# Refining a Minibinder Against a Putative SAM-Dependent Methyltransferase

The target is a putative SAM-dependent methyltransferase from Actinomycetota; the sequence shown may be one domain of it.

Target sequence: MIDGDAHVRTNRARWNEISDDYQRLNAPQIRRQAFTGDISWGLWAIPESSLGVLGEVAGRDVLEMGCGGGQWSTALVRRGARAVGLDLSERQLLHSRKLAADTGLTFPLVQASAESVPFADESFDIVFADHGAFCFADPLRAMPEAARVLRPGGLLAFSHVSPIYEITVRPGRDTPGTRLTRDYFALRLLPEADGLVSANLPYGAWIRLFRDCGLVIEDLLEPRPPAPAHDDRGGQQVYDVEAAGGSTRERATQPEQPERGDEAWARRWPSECIWRLRKPAR

Starting binder, 91 residues: MSEDDEVTLTITLNDLDGDEWYYDLVFDKSDKKEISEKLEKAFAEIREEIIEKFKDKSKEELKKFLKQLEEFMKFLLRILKSGGFSDFFKK

A model of the two together, with the target as the first chain:
Amino acid sequence: MIDGDAHVRTNRARWNEISDDYQRLNAPQIRRQAFTGDISWGLWAIPESSLGVLGEVAGRDVLEMGCGGGQWSTALVRRGARAVGLDLSERQLLHSRKLAADTGLTFPLVQASAESVPFADESFDIVFADHGAFCFADPLRAMPEAARVLRPGGLLAFSHVSPIYEITVRPGRDTPGTRLTRDYFALRLLPEADGLVSANLPYGAWIRLFRDCGLVIEDLLEPRPPAPAHDDRGGQQVYDVEAAGGSTRERATQPEQPERGDEAWARRWPSECIWRLRKPAR
Amino acid sequence: MSEDDEVTLTITLNDLDGDEWYYDLVFDKSDKKEISEKLEKAFAEIREEIIEKFKDKSKEELKKFLKQLEEFMKFLLRILKSGGFSDFFKK
């Protein structure tokens, strides 16, 4: 019997298991974003001020799908948004409550699957995820839910690991190489070495899915690592999930360091996507 | 209620002294009447506790906070499609 929810149970259990270590390892980055309100996207921590993905958030109703420890939504509340955080993992939401206590910035937290979102149609001006729910939820179920809860004229924006990165992941290492290692047409729900089930699609399937949900594609951004850092440029904030079973690495703020292989790779091939999608006005 | 239909909503707010309050509400996502009833009950209890704790505060400060609390409840009722709050005020 095929169990259409097995990946949800697997990911919920696994994220609950790794959550404390993930939050401890990434606490400096998470707390900096929450306390300063500085918002950055993806693996290379590219500032929102540089990318303009969300734009103005003040006075907007915003849903974060896969909010984790809550640093994004906390920063958005600091900037005047009315945020709601959704996450599958109870343990991640516990960390979000702790961050809210530390910052004094609160917003509702909902434990639920992004594949069956417990919100009314047309409730939010912005629905977004930064390597959140769309990395782990079945996109064929989660995308219709995101579009449904988005108001007409609303923005849906999300980042995820690129399909190019996904098909070049070296077996057992969760880092990319120069060989094709996966079937490009079979990315939808893949068990990974870290015990999570990842979600992705070919680019064409993503585009068809957006159109089938009535969404207009405004942009696809493919960020690259900034030039190699040295002392006068400061550090780059990147979530490090390797100790917790992920593939993201924290970049040191050292003078004239050798470029790491994953950074060198990402300058030549896209490691992640950021989509900007618009639900048409009525 | 099966685990697949169970939703946990955590409401977190800070009171007039900055102390954190939180409430966990567990409901069946398919039962919109239950959602509305649980939210209305929780907010009524929060309201009563706020009034009692801060009865010695400025009446204006307390009124402003209680209005903010009501607007927060209205928001939650709307996004959960409970129909309770908006229907309630139409009567």
């Amino acid at each position: 019997m095929i169990d259409g929810d097995a990946h949800v149970r697997t990911n919920r259990a696994r994220w609950n298991e790794i959550s404390d270590d993930y939050q401890r390892l990434n606490a400096p980055q998470i707390r900096r974003q929450a306390f300063t309100g500085d918002i950055s996207w993806g693996l290379w921590a590219i500032p929102e001020s540089s990318l303009g993905v969300l734009g103005e958030v003040a006075g907007r109703d915003v849903l974060e799908m896969g909010c984790g420890g809550g640093q994004w939504s906390t920063a958005l509340v600091r900037r005047g948004a009315r945020a709601v955080g959704l996450d599958l993992s109870e343990r991640q939401l516990l960390h979000s409550r702790k961050l809210a206590a530390d910052t004094g910035l609160t917003f509702p937290l909902v434990q639920a699957s992004a594949e069956s979102v417990p919100f009314a149609d047309e409730s939010f001006d912005i629905v977004f995820a930064d390597h959140g729910a769309f990395c782990f939820a079945d996109p064929l179920r989660a995308m219709p839910e995101a579009a449904r809860v988005l108001r007409p004229g609303g923005l849906l924006a999300f980042s995820h690991v690129s399909p190019i990165y996904e098909i070049t992941v070296r077996p057992g290492r969760d880092t990319p190489g120069t060989r094709l290692t996966r079937d490009y047409f079979a990315l939808r729900l893949l068990p990974e070495a870290d015990g999570l089930v990842s979600a992705n699609l070919p680019y064409g399937a993503w585009i068809r899915l957006f159109r089938d949900c009535g969404l207009v594609i405004e942009d696809l951004l493919e960020p690259r690592p900034p030039a190699p850092a040295h002392d006068d440029r400061g550090g780059q904030q990147v979530y490090d999930v390797e100790a917790a079973g992920g593939s993201t690495r924290e970049r040191a703020t050292q003078p004239e360091q050798p470029e790491r292989g994953d950074e060198a790779w990402a300058r030549r091939w896209p490691s992640e996507c950021i989509w900007r999608l618009r639900k048409p006005a009525r | 209620m099966s685990e697949d239909d169970e939703v946990t909503l955590t409401i977190t707010l800070n009171d007039l002294d900055g102390d954190e309050w939180y409430y966990d509400l567990v409901f069946d996502k398919s039962d919109k009447k239950e959602i509305s009833e649980k939210l209305e009950k929780a907010f009524a209890e929060i309201r009563e506790e706020i009034i009692e704790k801060f009865k010695d505060k400025s009446k204006e400060e307390l009124k402003k906070f209680l209005k903010q609390l009501e607007e927060f409840m209205k928001f939650l009722l709307r996004i959960l499609k409970s129909g309770g709050f908006s229907d309630f005020f139409k009567k």

Every structure and every binding effect described here is computed, not measured, and any of them could be wrong.

## Step 1: L9Y

The first edit replaces the binder's Leu9 with tyrosine. Leu9 sits in the first strand, between two residues whose backbones pair with the target, and its side chain makes only light contact with the target's Pro108, Leu109 and Val110.

The result is a large predicted loss, so the starting design remains the best design so far. The model finds no dependable placement for the variant, leaving no new contacts to read. Tyrosine is bulkier than leucine and carries a polar hydroxyl, and one or both may be poorly accommodated here.

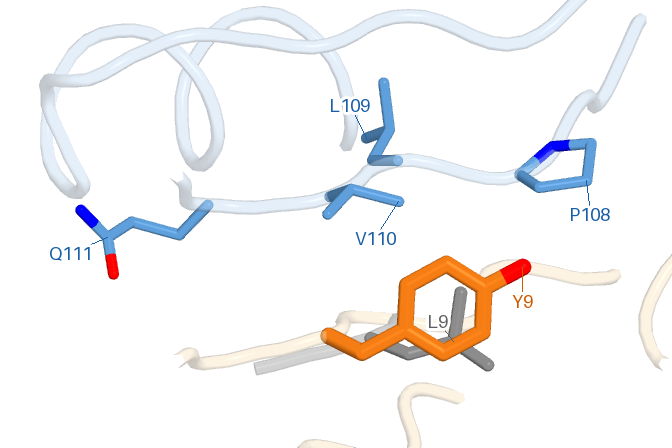
L9Y near the target's Pro108, Leu109, Val110 and Gln111, with the old side chain in gray, the new one in orange and the target's residues in blue. These views use one predicted model apiece and draw its polar contacts as dashes; the description keeps to bonds found in a majority of the models.

## Step 2: L13E

Further along the same strand, L13E exchanges a greasy side chain for a negatively charged one. The binder's Leu13 has just a slight contact with the target's Thr106.

Predicted affinity is much lower, and Leu13 stays. Again the variant has no reliable docked position. So small a lost contact does not explain so large an effect; the added charge may disturb the binder itself, though the contacts cannot show this.

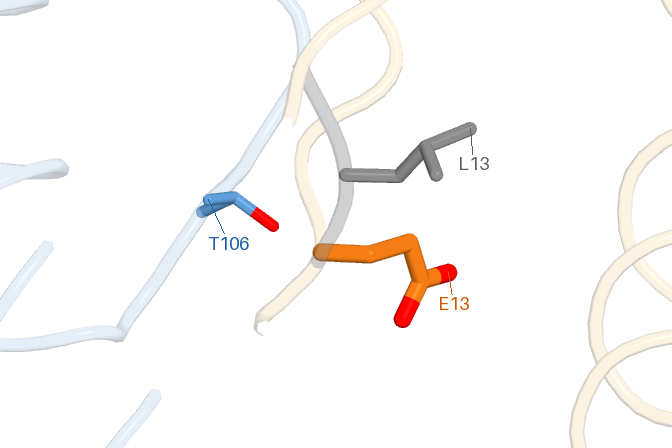
L13E laid onto the earlier design's pose, beside the target's Thr106.

## Step 3: L9I

This step returns to position 9 with a gentler edit, L9I. Isoleucine is as greasy as leucine and similar in size, but it branches closer to the backbone. The residue it replaces lightly touches the target's Pro108, Leu109 and Val110.

The variant is expected to be a weaker binder, though the drop is smaller than with tyrosine. Leu9 is kept. Ile9 now packs against the target's Val110, so a fuller contact comes with a worse prediction. Greasiness alone evidently does not satisfy this position; the shape of leucine may matter too.

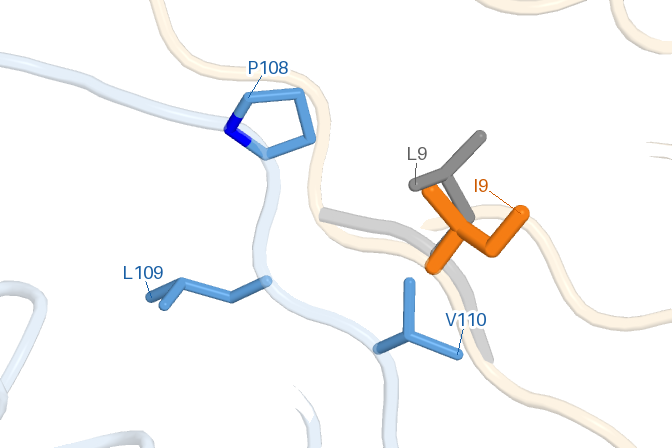
L9I near the target's Pro108, Leu109 and Val110.

## Step 4: I79S

Attention moves to the binder's second helix, where Ile79 packs against the target's Phe119, Ser123 and Phe124. Its backbone also hydrogen-bonds with the backbone of the target's Ala120. The edit I79S puts a small, polar side chain in its place.

This edit is expected to reduce affinity greatly, and Ile79 remains. The model no longer settles on a trustworthy pose. A likely reason is that serine is too small and too polar to replace isoleucine's greasy contact with the two phenylalanines.

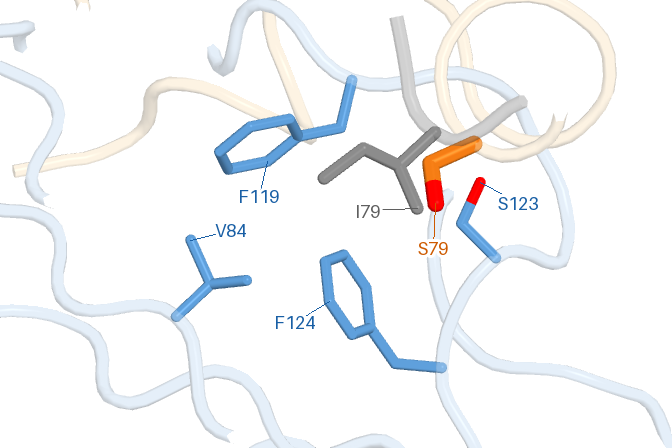
I79S laid onto the earlier design's pose, beside the target's Val84, Phe119, Ser123 and Phe124.

## Step 5: T12I

Back in the first strand, the binder's Thr12 packs on the target's Thr106 and makes a hydrogen bond to it through its own backbone. T12I swaps this small polar side chain for a larger, greasy one.

The edit brings a predicted gain, and Ile12 is carried forward in the best design so far. The backbone bond to Thr106 is kept, while the side chain now reaches the target's Arg97 and Leu109 as well as Thr106. Nearby, the binder's Asn14 gains a hydrogen bond to the backbone of the target's Gly104. The extra greasy surface of isoleucine probably helps.

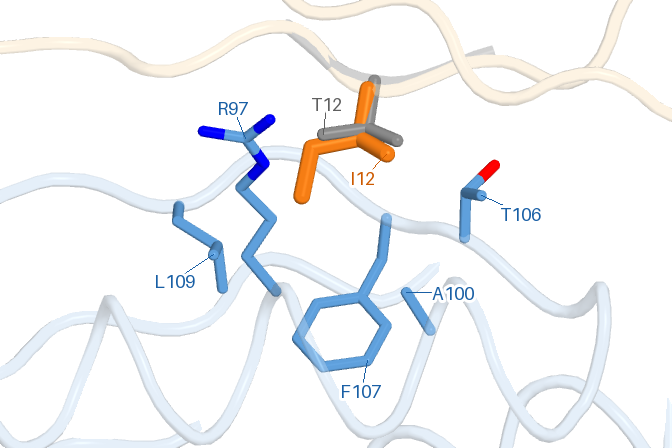
T12I near the target's Arg97, Ala100, Thr106, Phe107 and Leu109.

## Step 6: K81W

The binder's Lys81 lies in the loop after the second helix, at the margin of the interface, with a slight contact to the target's Ala120. K81W replaces a long, charged side chain with a large aromatic one.

The variant is expected to be a stronger binder than the best design so far, so Trp81 joins Ile12. Yet Trp81 touches Ala120 no more than lysine did. The only other listed change is that the binder's Lys29 now packs on the target's Ser116. These contacts do not clearly explain the improvement.

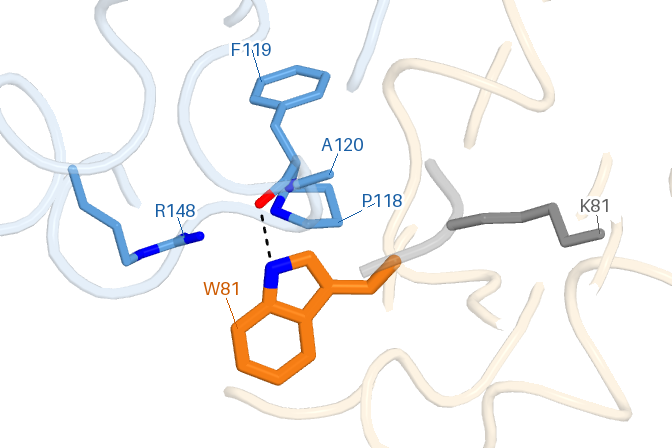
K81W near the target's Pro118, Phe119, Ala120 and Arg148.

## Step 7: I79V

Here Ile79 of the binder is trimmed to valine, which is still greasy but slightly smaller. Isoleucine's contacts are with the target's Phe119, Ser123 and Phe124, along with the backbone bond to Ala120.

Predicted affinity is essentially unchanged, and the best design so far keeps Ile79. Val79 retains the backbone bond and the packing on Ser123 and Phe124, but gives up Phe119. What remains of the greasy contact seems to be enough.

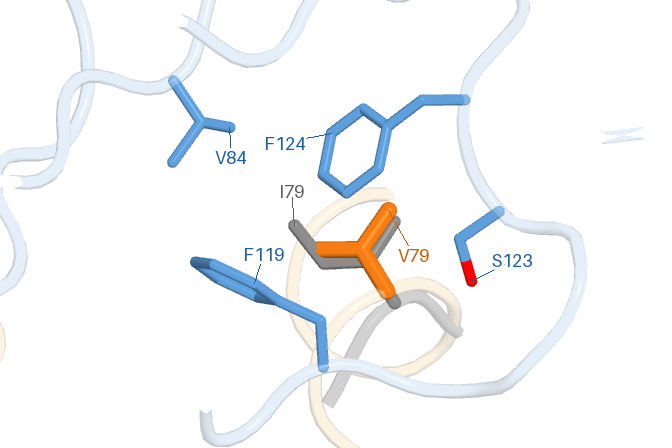
I79V near the target's Val84, Phe119, Ser123 and Phe124.

## Step 8: E6D + F75L + L76I

Three binder residues change together. Glu6, in the first strand, lightly touches the target's Gln111. In the second helix, Phe75 packs on the target's Asp61, Arg82 and Val84, while Leu76 packs on Pro108. The edits shorten an acid, replace an aromatic ring with a smaller greasy group, and change the branching of a greasy side chain.

Together they give a large predicted loss, and none is carried forward. No dependable pose emerges for the trio. Losing the broad ring of Phe75 could plausibly contribute, but nothing here separates the three edits.

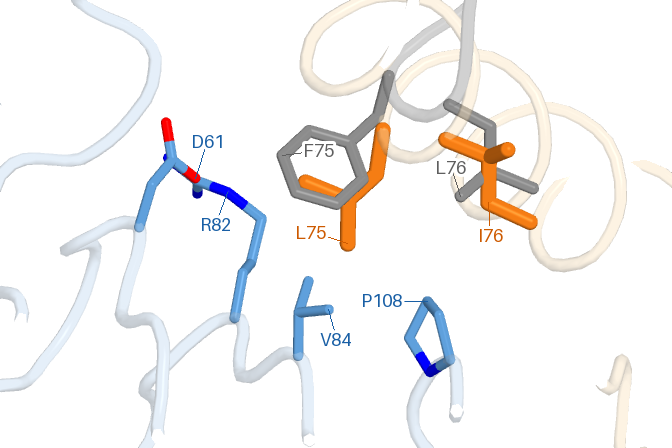
F75L and L76I near the target's Asp61, Arg82, Val84 and Pro108.

## Step 9: D4L + E71N + W81G

Another three edits are made at once. The binder's Asp4, in the loop before the first strand, sits close to the target's Asp5, which has the same negative charge. Glu71, in the second helix, has no steady contact with the target, and Trp81 has only its slight touch on Ala120.

Predicted affinity is higher, and all three edits enter the best design so far, which now carries Leu4, Ile12, Asn71 and Gly81. Leu4 packs on the target's Asp5, Asn71 lightly touches Arg82, and Gly81 makes no steady contact. Removing the like charge beside Asp5 may help, but the gain belongs to the set and cannot be assigned to one edit.

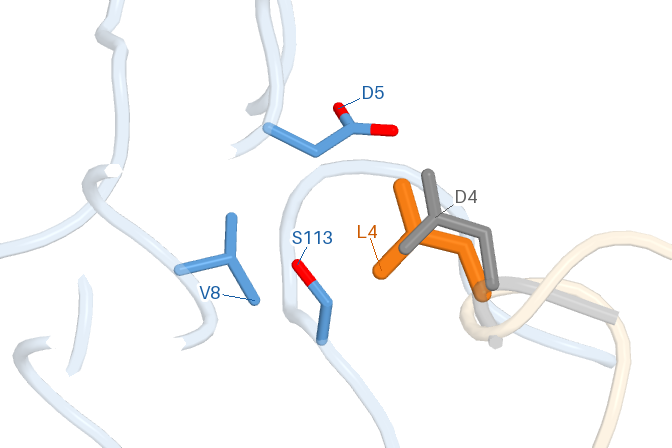
D4L near the target's Asp5, Val8 and Ser113.

## Step 10: I12Y

The binder's Ile12 packs on the target's Arg97, Thr106 and Leu109, and its backbone bonds to Thr106. I12Y tests a larger, aromatic side chain in the same place.

The variant is expected to be a weaker binder, so Ile12 stays. Tyr12 keeps Thr106 and the backbone bond and picks up Ala100, but loses Arg97 and Leu109. The binder's Glu20 also loses its hydrogen bond to the backbone of the target's Ala101. Tyrosine's size may be the difficulty, since the more compact isoleucine keeps these contacts.

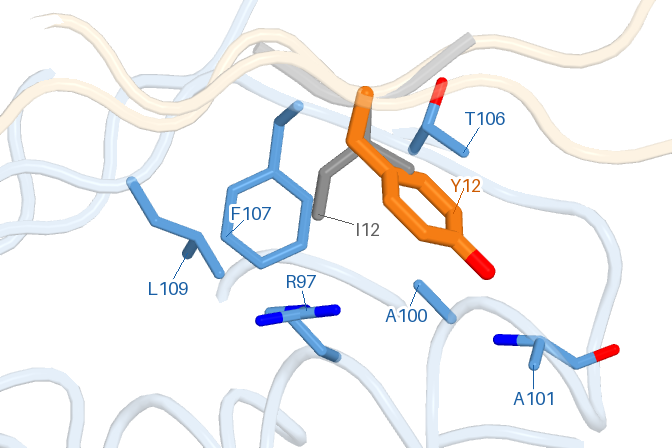
I12Y near the target's Arg97, Ala100, Ala101, Thr106, Phe107 and Leu109.

## Step 11: L9P

Position 9 is tested once more, this time with proline. Leu9 of the binder still lies in the first strand, lightly touching the target's Pro108, Leu109 and Val110.

A large predicted loss follows, and the best design so far keeps Leu9. Pro9 retains slight contacts with Leu109 and Val110. The backbone of the binder's Leu4 gains a hydrogen bond to the target's Ser116, but Asn14 and Glu20 lose theirs to the backbones of Gly104 and Ala101. Proline's rigid ring generally suits strands poorly, which may be why contacts elsewhere are disturbed.

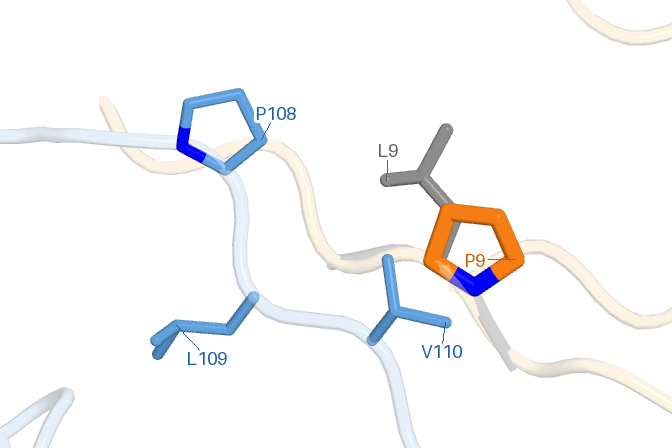
L9P near the target's Pro108, Leu109 and Val110.

## Step 12: E6K + I79V + S82A

This combination reverses the charge at the binder's Glu6, which lightly touches the target's Gln111. It also trims Ile79, which packs on Phe119, Ser123 and Phe124, and removes the hydroxyl of Ser82, a loop residue with no steady target contact.

The outcome is level with the best design so far, which is left as it was. Lys6 still lightly touches Gln111, Val79 again gives up only Phe119, and Ala82 remains without a steady contact. With so little altered at the interface, a flat result is unsurprising, although small opposing effects could be hidden within the set.

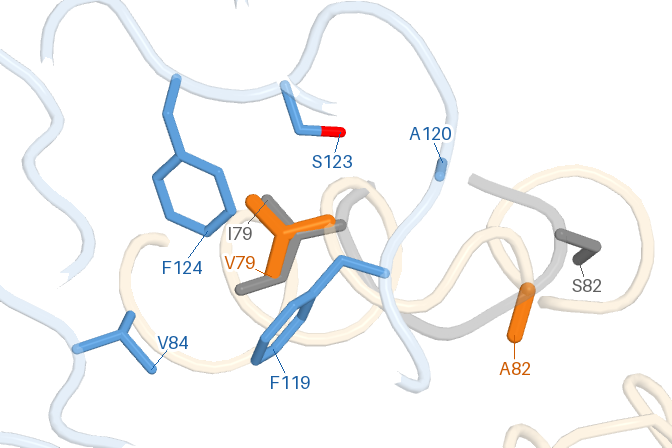
I79V and S82A near the target's Val84, Phe119, Ala120, Ser123 and Phe124.

## Step 13: V7A

The binder's Val7, in the first strand, packs on the target's Ala112 and Pro118. V7A keeps the side chain nonpolar but makes it smaller.

No real change in affinity is predicted, and Val7 is retained. Ala7 still packs on Pro118 but no longer on Ala112. Meanwhile the binder's Phe27 packs on Pro118, and Lys29 hydrogen-bonds to the backbone of Ser116. These new contacts may offset the smaller side chain.

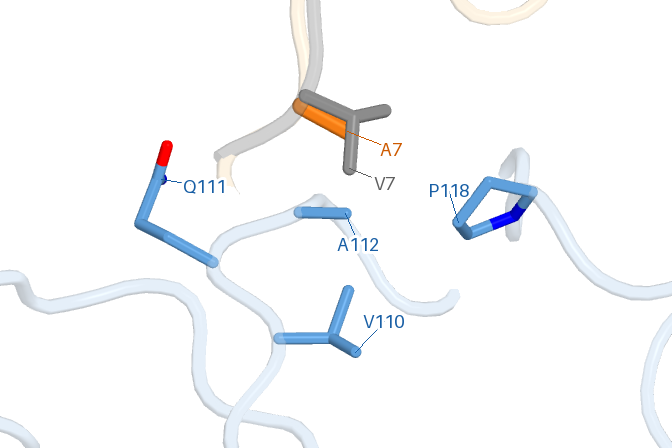
V7A near the target's Val110, Gln111, Ala112 and Pro118.

## Step 14: L80M

Near the end of the second helix, the binder's Leu80 packs on the target's Pro118 and Phe119. L80M substitutes a side chain that is also greasy, but longer and unbranched.

The prediction barely moves, so Leu80 stays. Met80 packs on the same two target residues, and its similar greasy character probably accounts for the even result.

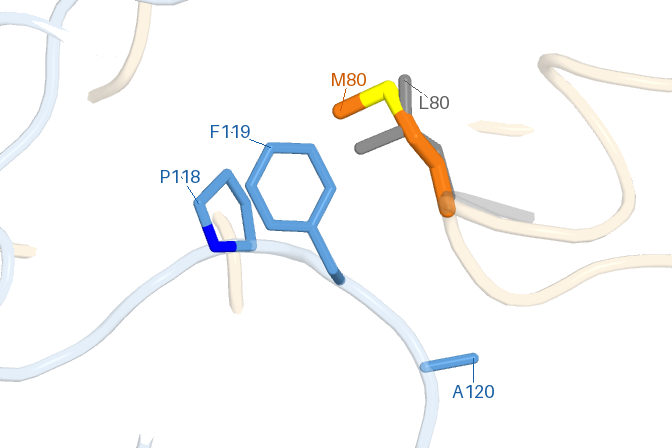
L80M near the target's Pro118, Phe119 and Ala120.

## Step 15: I79V

The single edit I79V is now tried in the current best design so far, which has Leu4, Asn71 and Gly81 in addition to Ile12. Ile79 still packs on the target's Phe119, Ser123 and Phe124 and pairs through its backbone with Ala120.

As before, the two versions are predicted to bind about equally well, and Ile79 is kept. Val79 holds Ser123, Phe124 and the backbone bond without Phe119. Its remaining greasy surface again appears sufficient.

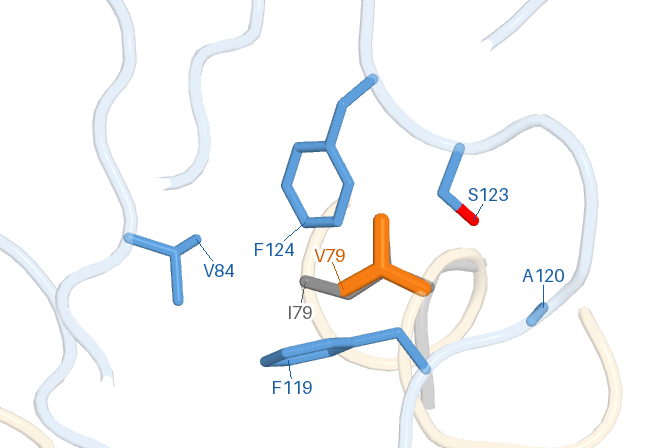
I79V near the target's Val84, Phe119, Ala120, Ser123 and Phe124.

## Step 16: T8F

The binder's Thr8, in the first strand, pairs backbone to backbone with the target's Gln111. T8F leaves that backbone in place but adds a large aromatic side chain.

The edit is expected to reduce affinity, and Thr8 remains. Phe8 keeps the backbone bond and packs on Gln111, while the binder's Asp24 forms a salt bridge with the target's Arg97. These added contacts do not explain the loss; a bulky greasy ring beside a polar glutamine may simply be a poor match.

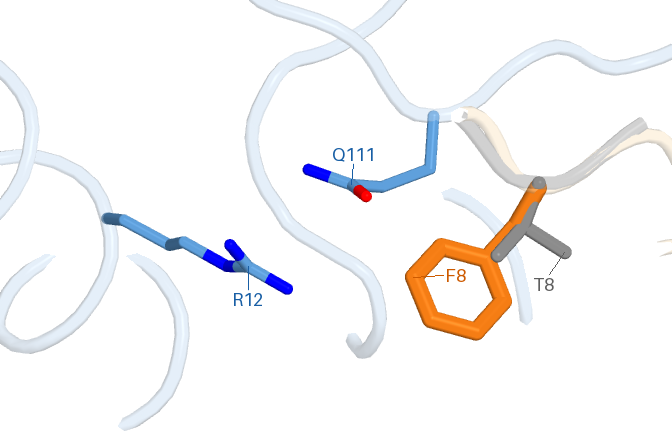
T8F near the target's Arg12 and Gln111.

## The best design

The overall best is the design reached in step 9. It differs from the start by D4L + T12I + E71N + K81G, and its predicted gain over the start is large.

Final binder: MSELDEVTLTIILNDLDGDEWYYDLVFDKSDKKEISEKLEKAFAEIREEIIEKFKDKSKEELKKFLKQLENFMKFLLRILGSGGFSDFFKK

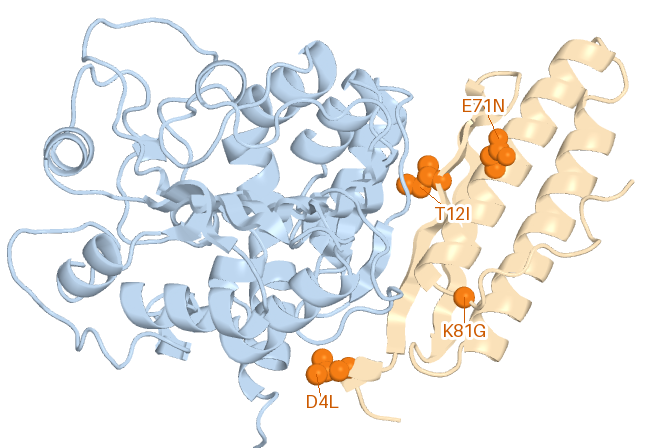
The whole final complex, with the target in pale blue, the binder in pale orange and the side chains that differ from the start as orange spheres.

## What this target wants from a binder

The predictions favor a first strand that pairs with the target's Leu109 and Gln111 through the backbones of Thr10 and Thr8. At position 8, small threonine is preferred to phenylalanine. Position 9 favors leucine over tyrosine, isoleucine or proline, and position 13 favors leucine over glutamate. Position 12 calls for a compact greasy side chain that reaches Arg97, Thr106 and Leu109: isoleucine does better than threonine or tyrosine. Position 7 accepts valine or alanine.

On the second helix, position 79 needs a greasy side chain against Ser123 and Phe124. Isoleucine and valine serve about equally, while serine is best avoided. Position 80 accepts leucine or methionine beside Pro118 and Phe119. Phe75 and Leu76 make substantial contacts and are prudent to keep, but they were changed only together with another edit, so their separate importance is unknown.

At the edges, it seems sensible to avoid a negative charge beside the target's Asp5, though that lesson comes from a combined edit. Position 81 is harder to read: tryptophan improves on lysine, yet glycine appears in a better combination, and the contacts explain neither.